# Side-chain preferences of a nanobody modelled on a Bacillota uridine kinase

## The covered surface

The nanobody covers a patch of Bacillota uridine kinase where helices and loops present a mixture of charged, aromatic and aliphatic side chains. All structures and binding effects described here are computed, and none has been measured.

Target sequence: MLNEPQSVFTGDADREIAARVNALLQTQERAILAIDGNCCAGKTTMAARLGELLGANVFHMDDYFLQPQMRTPERLSQPGGNVDVERFLHEALLPASRGEAAKVRRYDCHEDRLLAPVSVSPRRVIIVEGAYSLHPLLAPLYDIKVFCRIDPALQDARILTRNGADALEVFQTRWIPLENKYIEALDVLSQCDIVIDAVL

Starting nanobody sequence: EVQLVESGGGLVQAGGSLGLSCSASGLTVSRYFMGWYRQAPGKQREFVARIFDDGDLRYADTVKGRFTISRDNAKNTVYLQMNSLKPEDTAVYYCSSVKFKSRGYWGQGTLVTVSS

The predicted pose of the binder on its target:
């Protein structure tokens, strides 16, 4: 019986998510899982674990950050506007959803350039991970939607440990406000089937 | 190899002004989130000012209206203009750089001493 109410877990939900993906694969060729959530809430590590467990292609929204020439005031004012969702949809998500090889160009934020195209062979399970994954252009393609949630104090502590004090200030003044605007404007949390609360 | 070199520190009387420079090599200041931090003796390093790649500015509440961060892309240099200086502004000032979400680079610092 499919779960209509939102399920809430503490720590992780890998077995439950894998069970739901495997159940879908009994009746459909492919399953697409989105993992959205707060910065430093464990999205990337969970996507890696599930990707290995399920034999999935994993796509990262940070590889599709908006290129500098696209960063107009109008674009950046939109909820989720700092991600190149159009390029992600056409280069990666649509081909993957059709069982086709995708030719993807990651955007390297450190070198400010698109990297050379890489062919990604199709797989039955696709994982999209990162903040902004549930952008309205992408959300209709997902079978399972997960939100990784974290208390602000724990989030700050994790960013400080991982990225240092200078980066924490940038997260607090730039990245977290942009993510929160997106989450609030599009009611992202309420769209998710599963919510996972981060623990120490 | 990335290097950030601060200069312009020194002794100044309270109420005075001082301009700091951060000369960068191995990175392009217009592509980084450049900033200034300071550390007074016996205290933790604290945020002072940030200039983002798109020109957006951020200041600590304690320096708003008195300090101005700017950059000169042609010289690959970031500046901190400090006006109405107070003894509480005495610290080693560090240039900071952040790229996207990653830890960046720090300079070695320049000492500013504000005498009463």
């Amino acid at each position: 019986m499919l779960n209509e109410p939102q399920s809430v877990f503490t720590g992780d939900a890998d077995r439950e998510i894998a069970a739901r993906v495997n159940a879908l694969l009994q009746t459909q060729e492919r399953a697409i899982l989105a993992i959205d959530g707060n910065c430093c809430a464990g999205k990337t590590t969970m996507a890696a674990r599930l990707g290995e467990l399920l034999g999935a292609n994993v796509f990262h929204m940070d590889d599709y950050f908006l290129q500098p020439q696209m960063r107009t005031p109008e674009r950046l004012s939109q909820p989720g506007g700092n991600v190149d969702v159009e390029r992600f949809l056409h280069e990666a998500l649509l081909p993957a959803s059709r069982g086709e090889a995708a030719k993807v160009r990651r955007y390297d934020c450190h070198e400010d350039r698109l990297l050379a195209p890489v062919s990604v062979s199709p797989r039955r399970v696709i994982i999209v991970e990162g903040a902004y994954s549930l952008h309205p252009l992408l959300a209709p393609l997902y079978d399972i939607k997960v939100f990784c949630r974290i208390d602000p104090a724990l989030q700050d502590a994790r960013i400080l440990t991982r990225n240092g004090a200078d980066a924490l200030e940038v997260f607090q003044t730039r990245w977290i406000p942009l993510e929160n605007k997106y989450i609030e404007a599009l009611d992202v949390l309420s769209q998710c089937d599963i919510v996972i609360d981060a623990v120490l | 190899e990335v290097q950030l070199v601060e200069s312009g520190g020194g002794l100044v009387q309270a109420g005075g002004s001082l301009g700091l420079s951060c000369s960068a090599s191995g990175l392009t200041v217009s592509r980084y989130f450049m900033g200034w931090y300071r550390q007074a003796p016996g205290k933790q390093r604290e945020f002072v000012a940030r200039i983002f790649d798109d020109g957006d500015l951020r200041y600590a509440d304690t320096v708003k209206g008195r300090f101005t961060i700017s950059r000169d892309n042609a010289k690959n240099t970031v500046y901190l203009q400090m006006n109405s200086l107070k003894p509480e502004d005495t610290a080693v000032y560090y240039c900071s750089s952040v790229k996207f979400k990653s830890r960046g680079y720090w300079g070695q610092g320049t000492l500013v001493t504000v005498s009463s």

Residues are numbered sequentially along each chain, without an antibody numbering scheme. Each design adds substitutions to the incumbent, the best design up to that point, and is compared with it.

In the starting model, the binder's CDR2 lies against target Arg71, Glu169, Thr173 and Arg174. CDR1 reaches target Asp112, Val170 and Trp175, while CDR3 runs from target His110 past Trp175 to Asn163. Framework residues rest on target Asp166 and Glu169.

## CDR3 and the charged rim

With G104S, predicted binding deteriorates relative to the incumbent. Binder Gly104 only grazes target Asp166, whereas serine forms a hydrogen bond to it. Neighbouring binder Arg103, however, loses its hydrogen bond to the backbone of target Thr161. Replacing a flexible glycine may shift the loop at a cost that the new bond does not repay.

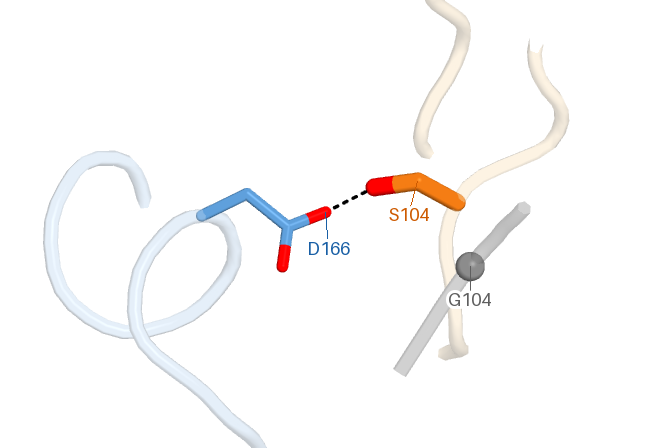
G104S beside target Asp166, with the old side chain in gray, the new one in orange and target residues in blue. Throughout, dashed lines are the polar contacts of just the one model drawn; the text goes by what most predictions agree on, which may be fewer bonds.

The F100G variant is predicted to bind about as well as the incumbent, which stays in place. Binder Phe100 packs against target Phe65, Cys109 and Trp175, and its backbone hydrogen-bonds to Trp175. Glycine keeps only the backbone bond, and binder Ser102 loses its hydrogen bond to target His110. The ring appears to add little net benefit despite its contacts.

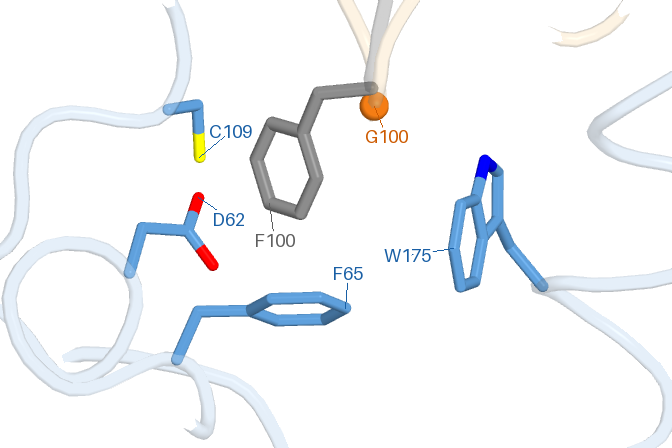
F100G with target Asp62, Phe65, Cys109 and Trp175.

Relative to the incumbent, R31A with R50Q is expected to bind far worse. Binder Arg31 forms a salt bridge with target Asp112, and binder Arg50 forms one with target Glu169. Neither replacement carries a charge, and the variant cannot be placed reliably on the target. Loss of charge pairing is a plausible cause, although either substitution could be responsible.

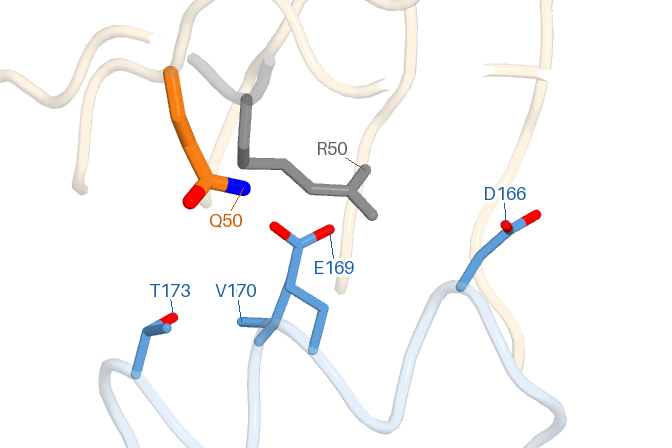
R50Q with target Asp166, Glu169, Val170 and Thr173.

For D54I with F100S, predicted binding improves, and this design becomes the incumbent. Binder position 54 trades a salt bridge with target Arg174 for packing against Arg71, Pro73 and Leu76, whose hydrocarbon surfaces suit isoleucine. Binder Ser100 keeps the contact with target Cys109 and the backbone bond to Trp175, and binder Arg31 gains packing against target Pro68. The new hydrophobic contacts may explain the gain, but neither substitution is tested alone.

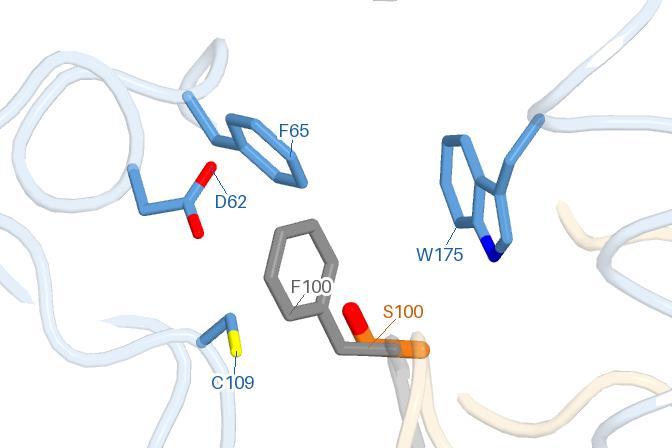
F100S with target Asp62, Phe65, Cys109 and Trp175.

## Around target Val170, Thr173 and Trp175

The variant carrying F33M and S102D shows greatly reduced binding in the prediction. In the incumbent, binder Phe33 packs against target Val170 and Trp175, and binder Ser102 hydrogen-bonds to target His110. The variant has no dependable pose. Methionine lacks the flat face of the ring, and aspartate brings negative charge toward the loop bearing target Asp112, so either could contribute.

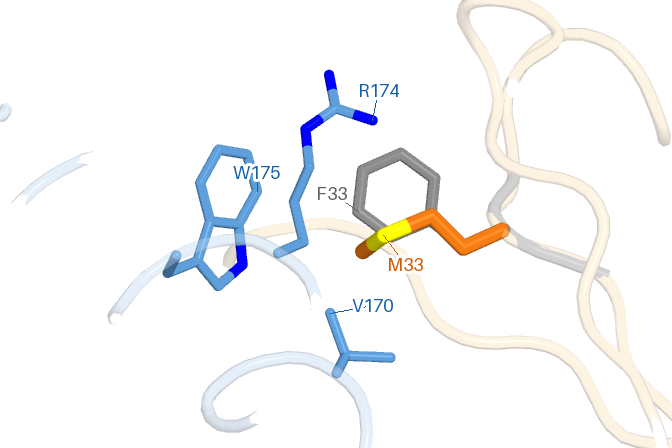
F33M, laid onto the earlier design's pose, with target Val170, Arg174 and Trp175.

Compared with the incumbent, F33I with F52W is predicted to bind far worse. These substitutions replace the binder rings that rest on target Val170 and Trp175 (Phe33) and on Arg174 (Phe52), and the model settles on no clear arrangement. Both replacements are hydrophobic, which suggests that shape matters: isoleucine is branched and tryptophan is bulkier than phenylalanine.

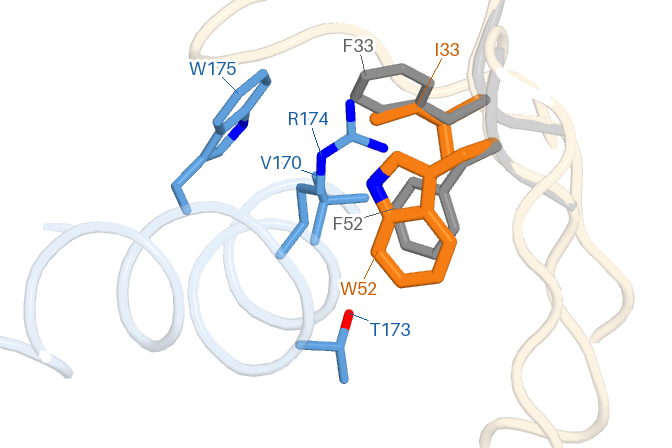
F33I and F52W, laid onto the earlier design's pose, with target Val170, Thr173, Arg174 and Trp175.

With S100F and R103M, computed binding deteriorates sharply. Restoring binder Phe100 recovers packing against target Phe65 and Trp175. Binder Met103 lacks the arginine's hydrogen bond to the backbone of target Thr161 and only brushes Asn163 and Ala167. Methionine may sit poorly at this largely polar edge, or the ring may fit the incumbent less well than serine. The contacts do not account for the size of the drop.

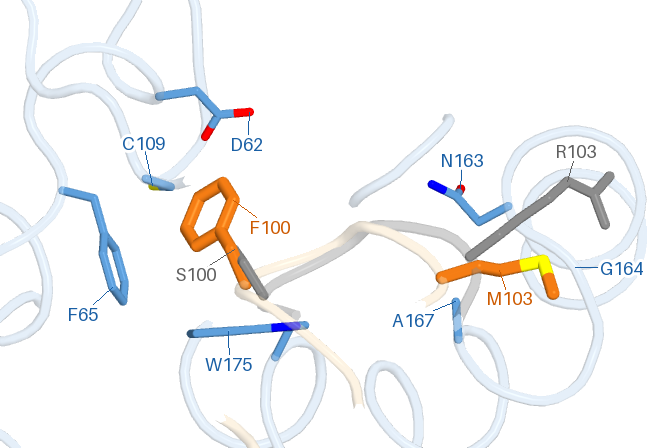
S100F and R103M with target Phe65, Cys109, Asn163, Ala167 and Trp175.

The R31S and S96P variant is predicted to show much weaker binding. Binder Arg31 packs against target Pro68 and pairs with Asp112, while binder Ser96 makes only marginal contact with target Asp166. No trustworthy pose emerges. Serine cannot replace the arginine's reach or charge, and proline could distort the strand leading into CDR3.

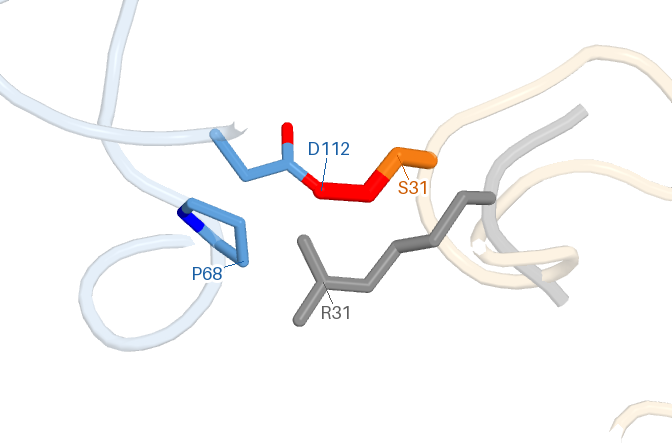
R31S with target Pro68 and Asp112.

Relative to the incumbent, R58Y is expected to bind better, and it is carried forward. Both arginine and tyrosine at this binder position pack against target Thr173. A rigid ring may cover the threonine more effectively, and it removes a positive charge from the vicinity of target Arg174. The contact partner is unchanged, so these reasons are tentative, but the gain belongs to this substitution alone.

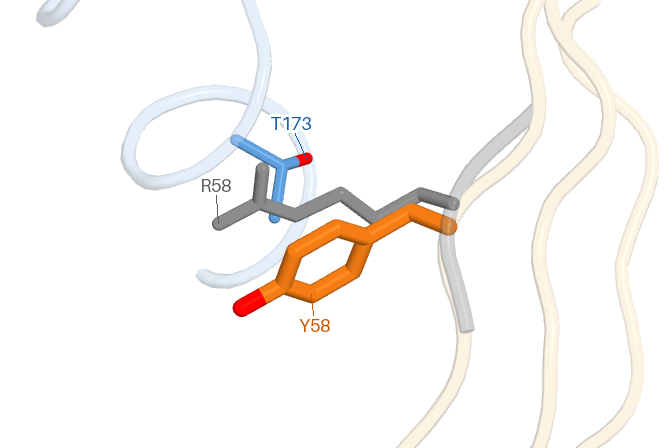
R58Y with target Thr173.

## Target Arg174, Glu169 and the aromatic cluster

For D56Y with K101L, predicted binding falls steeply. Binder Asp56 forms a salt bridge with target Arg174. Binder Lys101 lies against target Phe65, Phe171 and Trp175, pairs with Asp62, and hydrogen-bonds through its backbone to Asn163. The variant's placement is uncertain. Tyrosine gives up a complementary charge, and leucine lacks both the length and the positive tip of lysine.

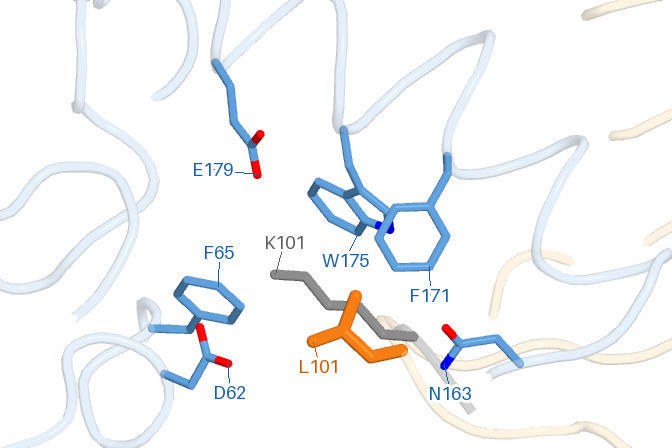
K101L with target Asp62, Phe65, Asn163, Phe171, Trp175 and Glu179.

The variant with F52Y and D56S shows much weaker modelled binding. Binder Tyr52 keeps the packing against target Arg174 and adds a hydrogen bond to Thr173. Binder Ser56 makes no stable target contact, so its predecessor's salt bridge to Arg174 is gone, and binder Ile54 loses target Pro73. The added hydroxyl bond apparently cannot offset a looser CDR2.

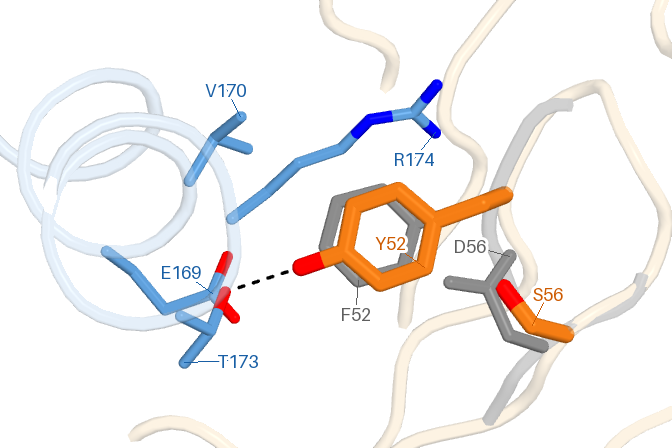
F52Y and D56S with target Glu169, Val170, Thr173 and Arg174.

Against the incumbent, K101R with R103K is predicted to bind about the same, and it is not adopted. Binder Arg101 retains the packing against target Phe65, Phe171 and Trp175 and the backbone bond to Asn163, but not the salt bridge to Asp62. Binder Lys103 loses the bond to target Thr161 and only skims Asn163 and Asp166. A long cation among the aromatic rings may matter more than either lost interaction.

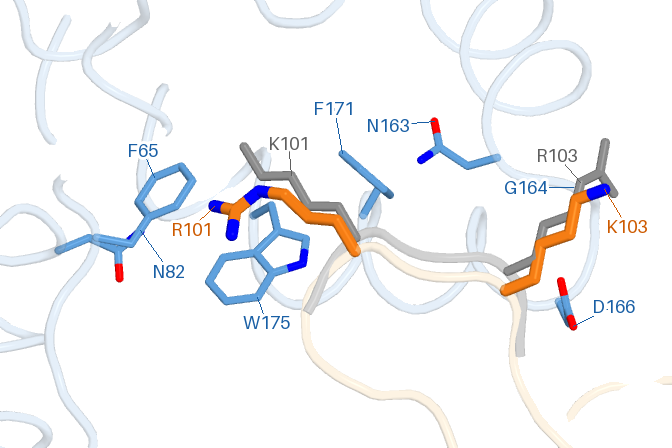
K101R and R103K with target Phe65, Asn163, Asp166, Phe171 and Trp175.

With R50K and Y58L, predicted binding deteriorates greatly. Binder Lys50 keeps the charge but loses the salt bridge, making only slight contact with target Glu169 and Val170. Binder Leu58 still packs against target Thr173. Elsewhere, binder Tyr37, Phe47 and Ser100 lose their packing against target Asp166, Glu169 and Cys109, respectively. Binder Lys99 gains a hydrogen bond to the backbone of target His110, and binder Trp106 gains one to Asp166. The pattern suggests a shifted binder, perhaps because lysine cannot reproduce arginine's geometry.

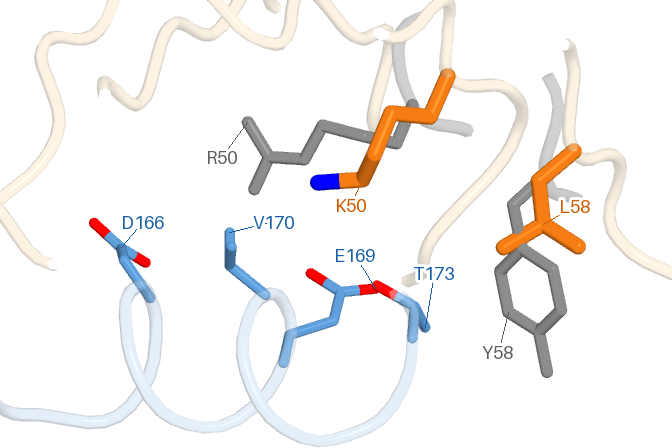
R50K and Y58L with target Asp166, Glu169, Val170 and Thr173.

## CDR1 and its neighbours

The F33V and S96V variant is computed to bind far more weakly, and it yields no reliable pose. Valine is probably too short to span target Val170 and Trp175 as binder Phe33 does. At binder position 96, it replaces a small polar residue at the fringe of target Asp166 with a branched, nonpolar one.

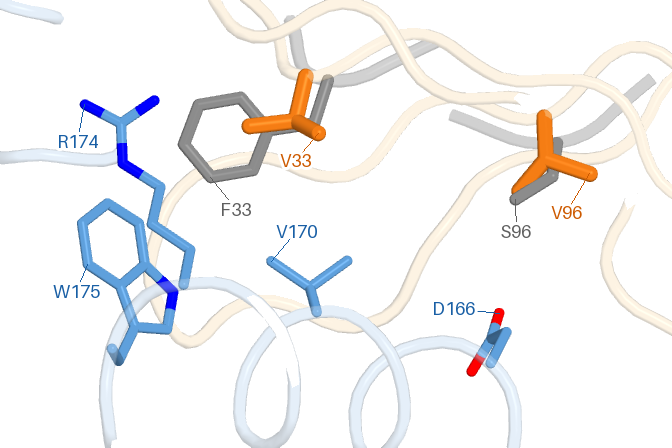
F33V and S96V with target Asp166, Val170, Arg174 and Trp175.

Relative to the incumbent, F33W with K101V is expected to bind far worse. The model again finds no convincing arrangement. Both binder positions normally contact target Trp175. Tryptophan may crowd that surface, while valine is neutral and probably too short to follow lysine past target Phe65 and Phe171 toward Asp62.

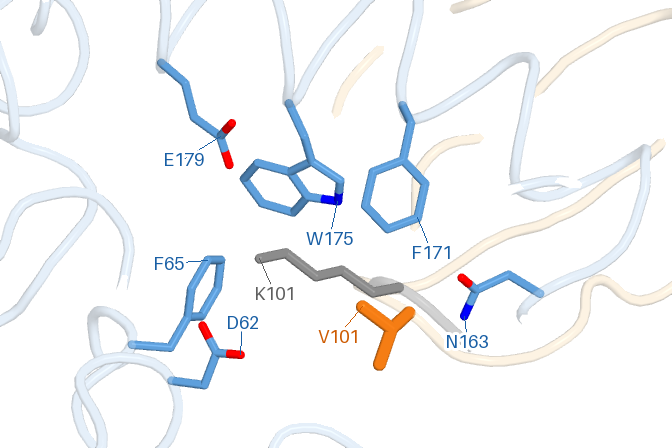
K101V with target Asp62, Phe65, Asn163, Phe171, Trp175 and Glu179.

For Y32W with R103G, predicted binding improves, giving a new incumbent. Binder Tyr32 has no persistent target contact, and tryptophan just reaches target His110. Binder Gly103 gives up the bond to target Thr161 and only lightly touches Asn163, Asp166 and Ala167. These contacts do not explain the gain. Tryptophan may support the neighbouring loops, or glycine may let CDR3 relax, but their effects cannot be separated.

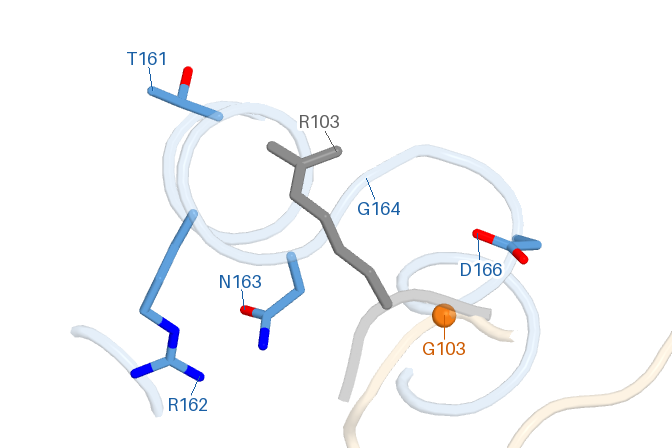
R103G with target Thr161, Arg162, Asn163, Gly164 and Asp166.

The W32I variant shows greatly reduced predicted binding. Isoleucine loses the light contact with target His110. Binder Arg31 and Lys99 both lose their salt bridges to target Asp112, and Lys99 also stops packing against His110. New contacts form instead, from binder Ser100 to Asp112 and from binder Ser102 to His110. An aromatic ring at position 32 therefore seems to act indirectly, holding the binder's cations in place.

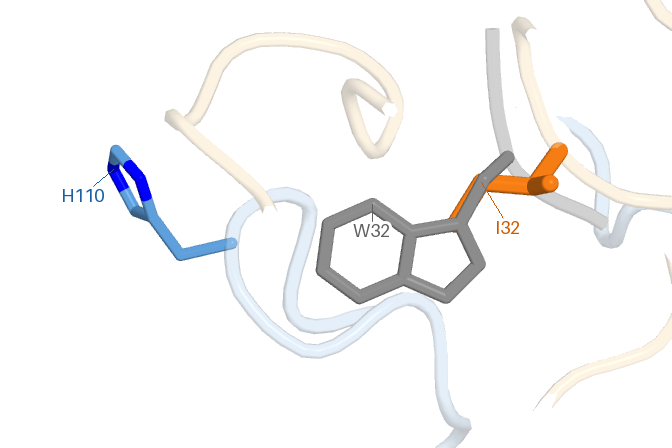
W32I with target His110.

Compared with the incumbent, F33W with R50W is predicted to bind far worse, and its pose is unresolved. Tryptophan at binder position 50 cannot form the salt bridge to target Glu169. Together with the larger ring at position 33, it may also overfill the space over target Val170 and Trp175.

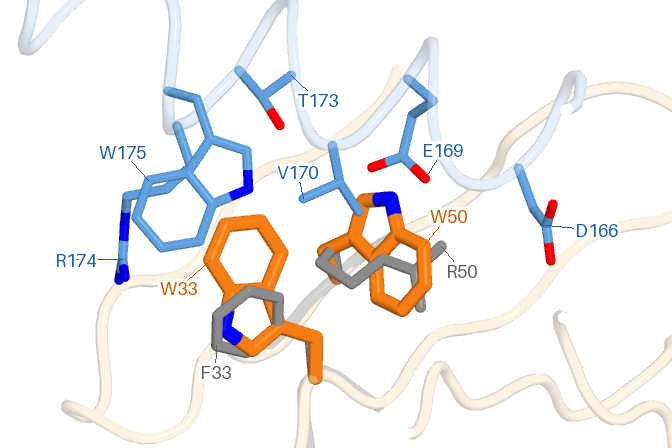
F33W and R50W, laid onto the earlier design's pose, with target Asp166, Glu169, Val170, Thr173, Arg174 and Trp175.

## What the target asks of a binder

The best design overall carries Y32W, D54I, R58Y, F100S and R103G. It is predicted to bind far better than the starting nanobody, and its interface is modelled with confidence.

Final nanobody sequence: EVQLVESGGGLVQAGGSLGLSCSASGLTVSRWFMGWYRQAPGKQREFVARIFDIGDLYYADTVKGRFTISRDNAKNTVYLQMNSLKPEDTAVYYCSSVKSKSGGYWGQGTLVTVSS

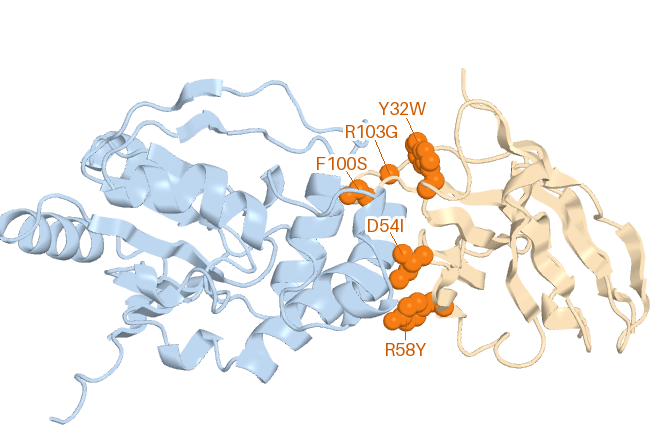
The final complex, with the target in pale blue, the binder in pale orange and side chains that differ from the start as orange spheres.

The predictions favor a centre built on binder Phe33, against target Val170 and Trp175, and a long cation at binder position 101, against target Phe65, Phe171 and Trp175. Around it they favor complementary charges: binder Arg31 and Lys99 for target Asp112, Arg50 for Glu169, and Asp53 and Asp56 for the Arg71 and Arg174 region. Binder Phe52 rests on target Arg174, isoleucine at 54 suits the patch around Pro73 and Leu76, and tyrosine at 58 suits Thr173. An aromatic residue is preferred at binder position 32 and glycine at 104. Small residues are tolerated at 100, where the backbone bonds to target Trp175, and glycine is tolerated at 103.

The predictions argue against replacing binder Phe33, Arg31, Arg50 or Asp56, and against short, neutral side chains at 101, although all of that evidence comes from paired substitutions. Single substitutions disfavor isoleucine at 32 and serine at 104. In these models, a new hydrogen bond is not worth pursuing if it comes at the expense of established packing and charge pairs.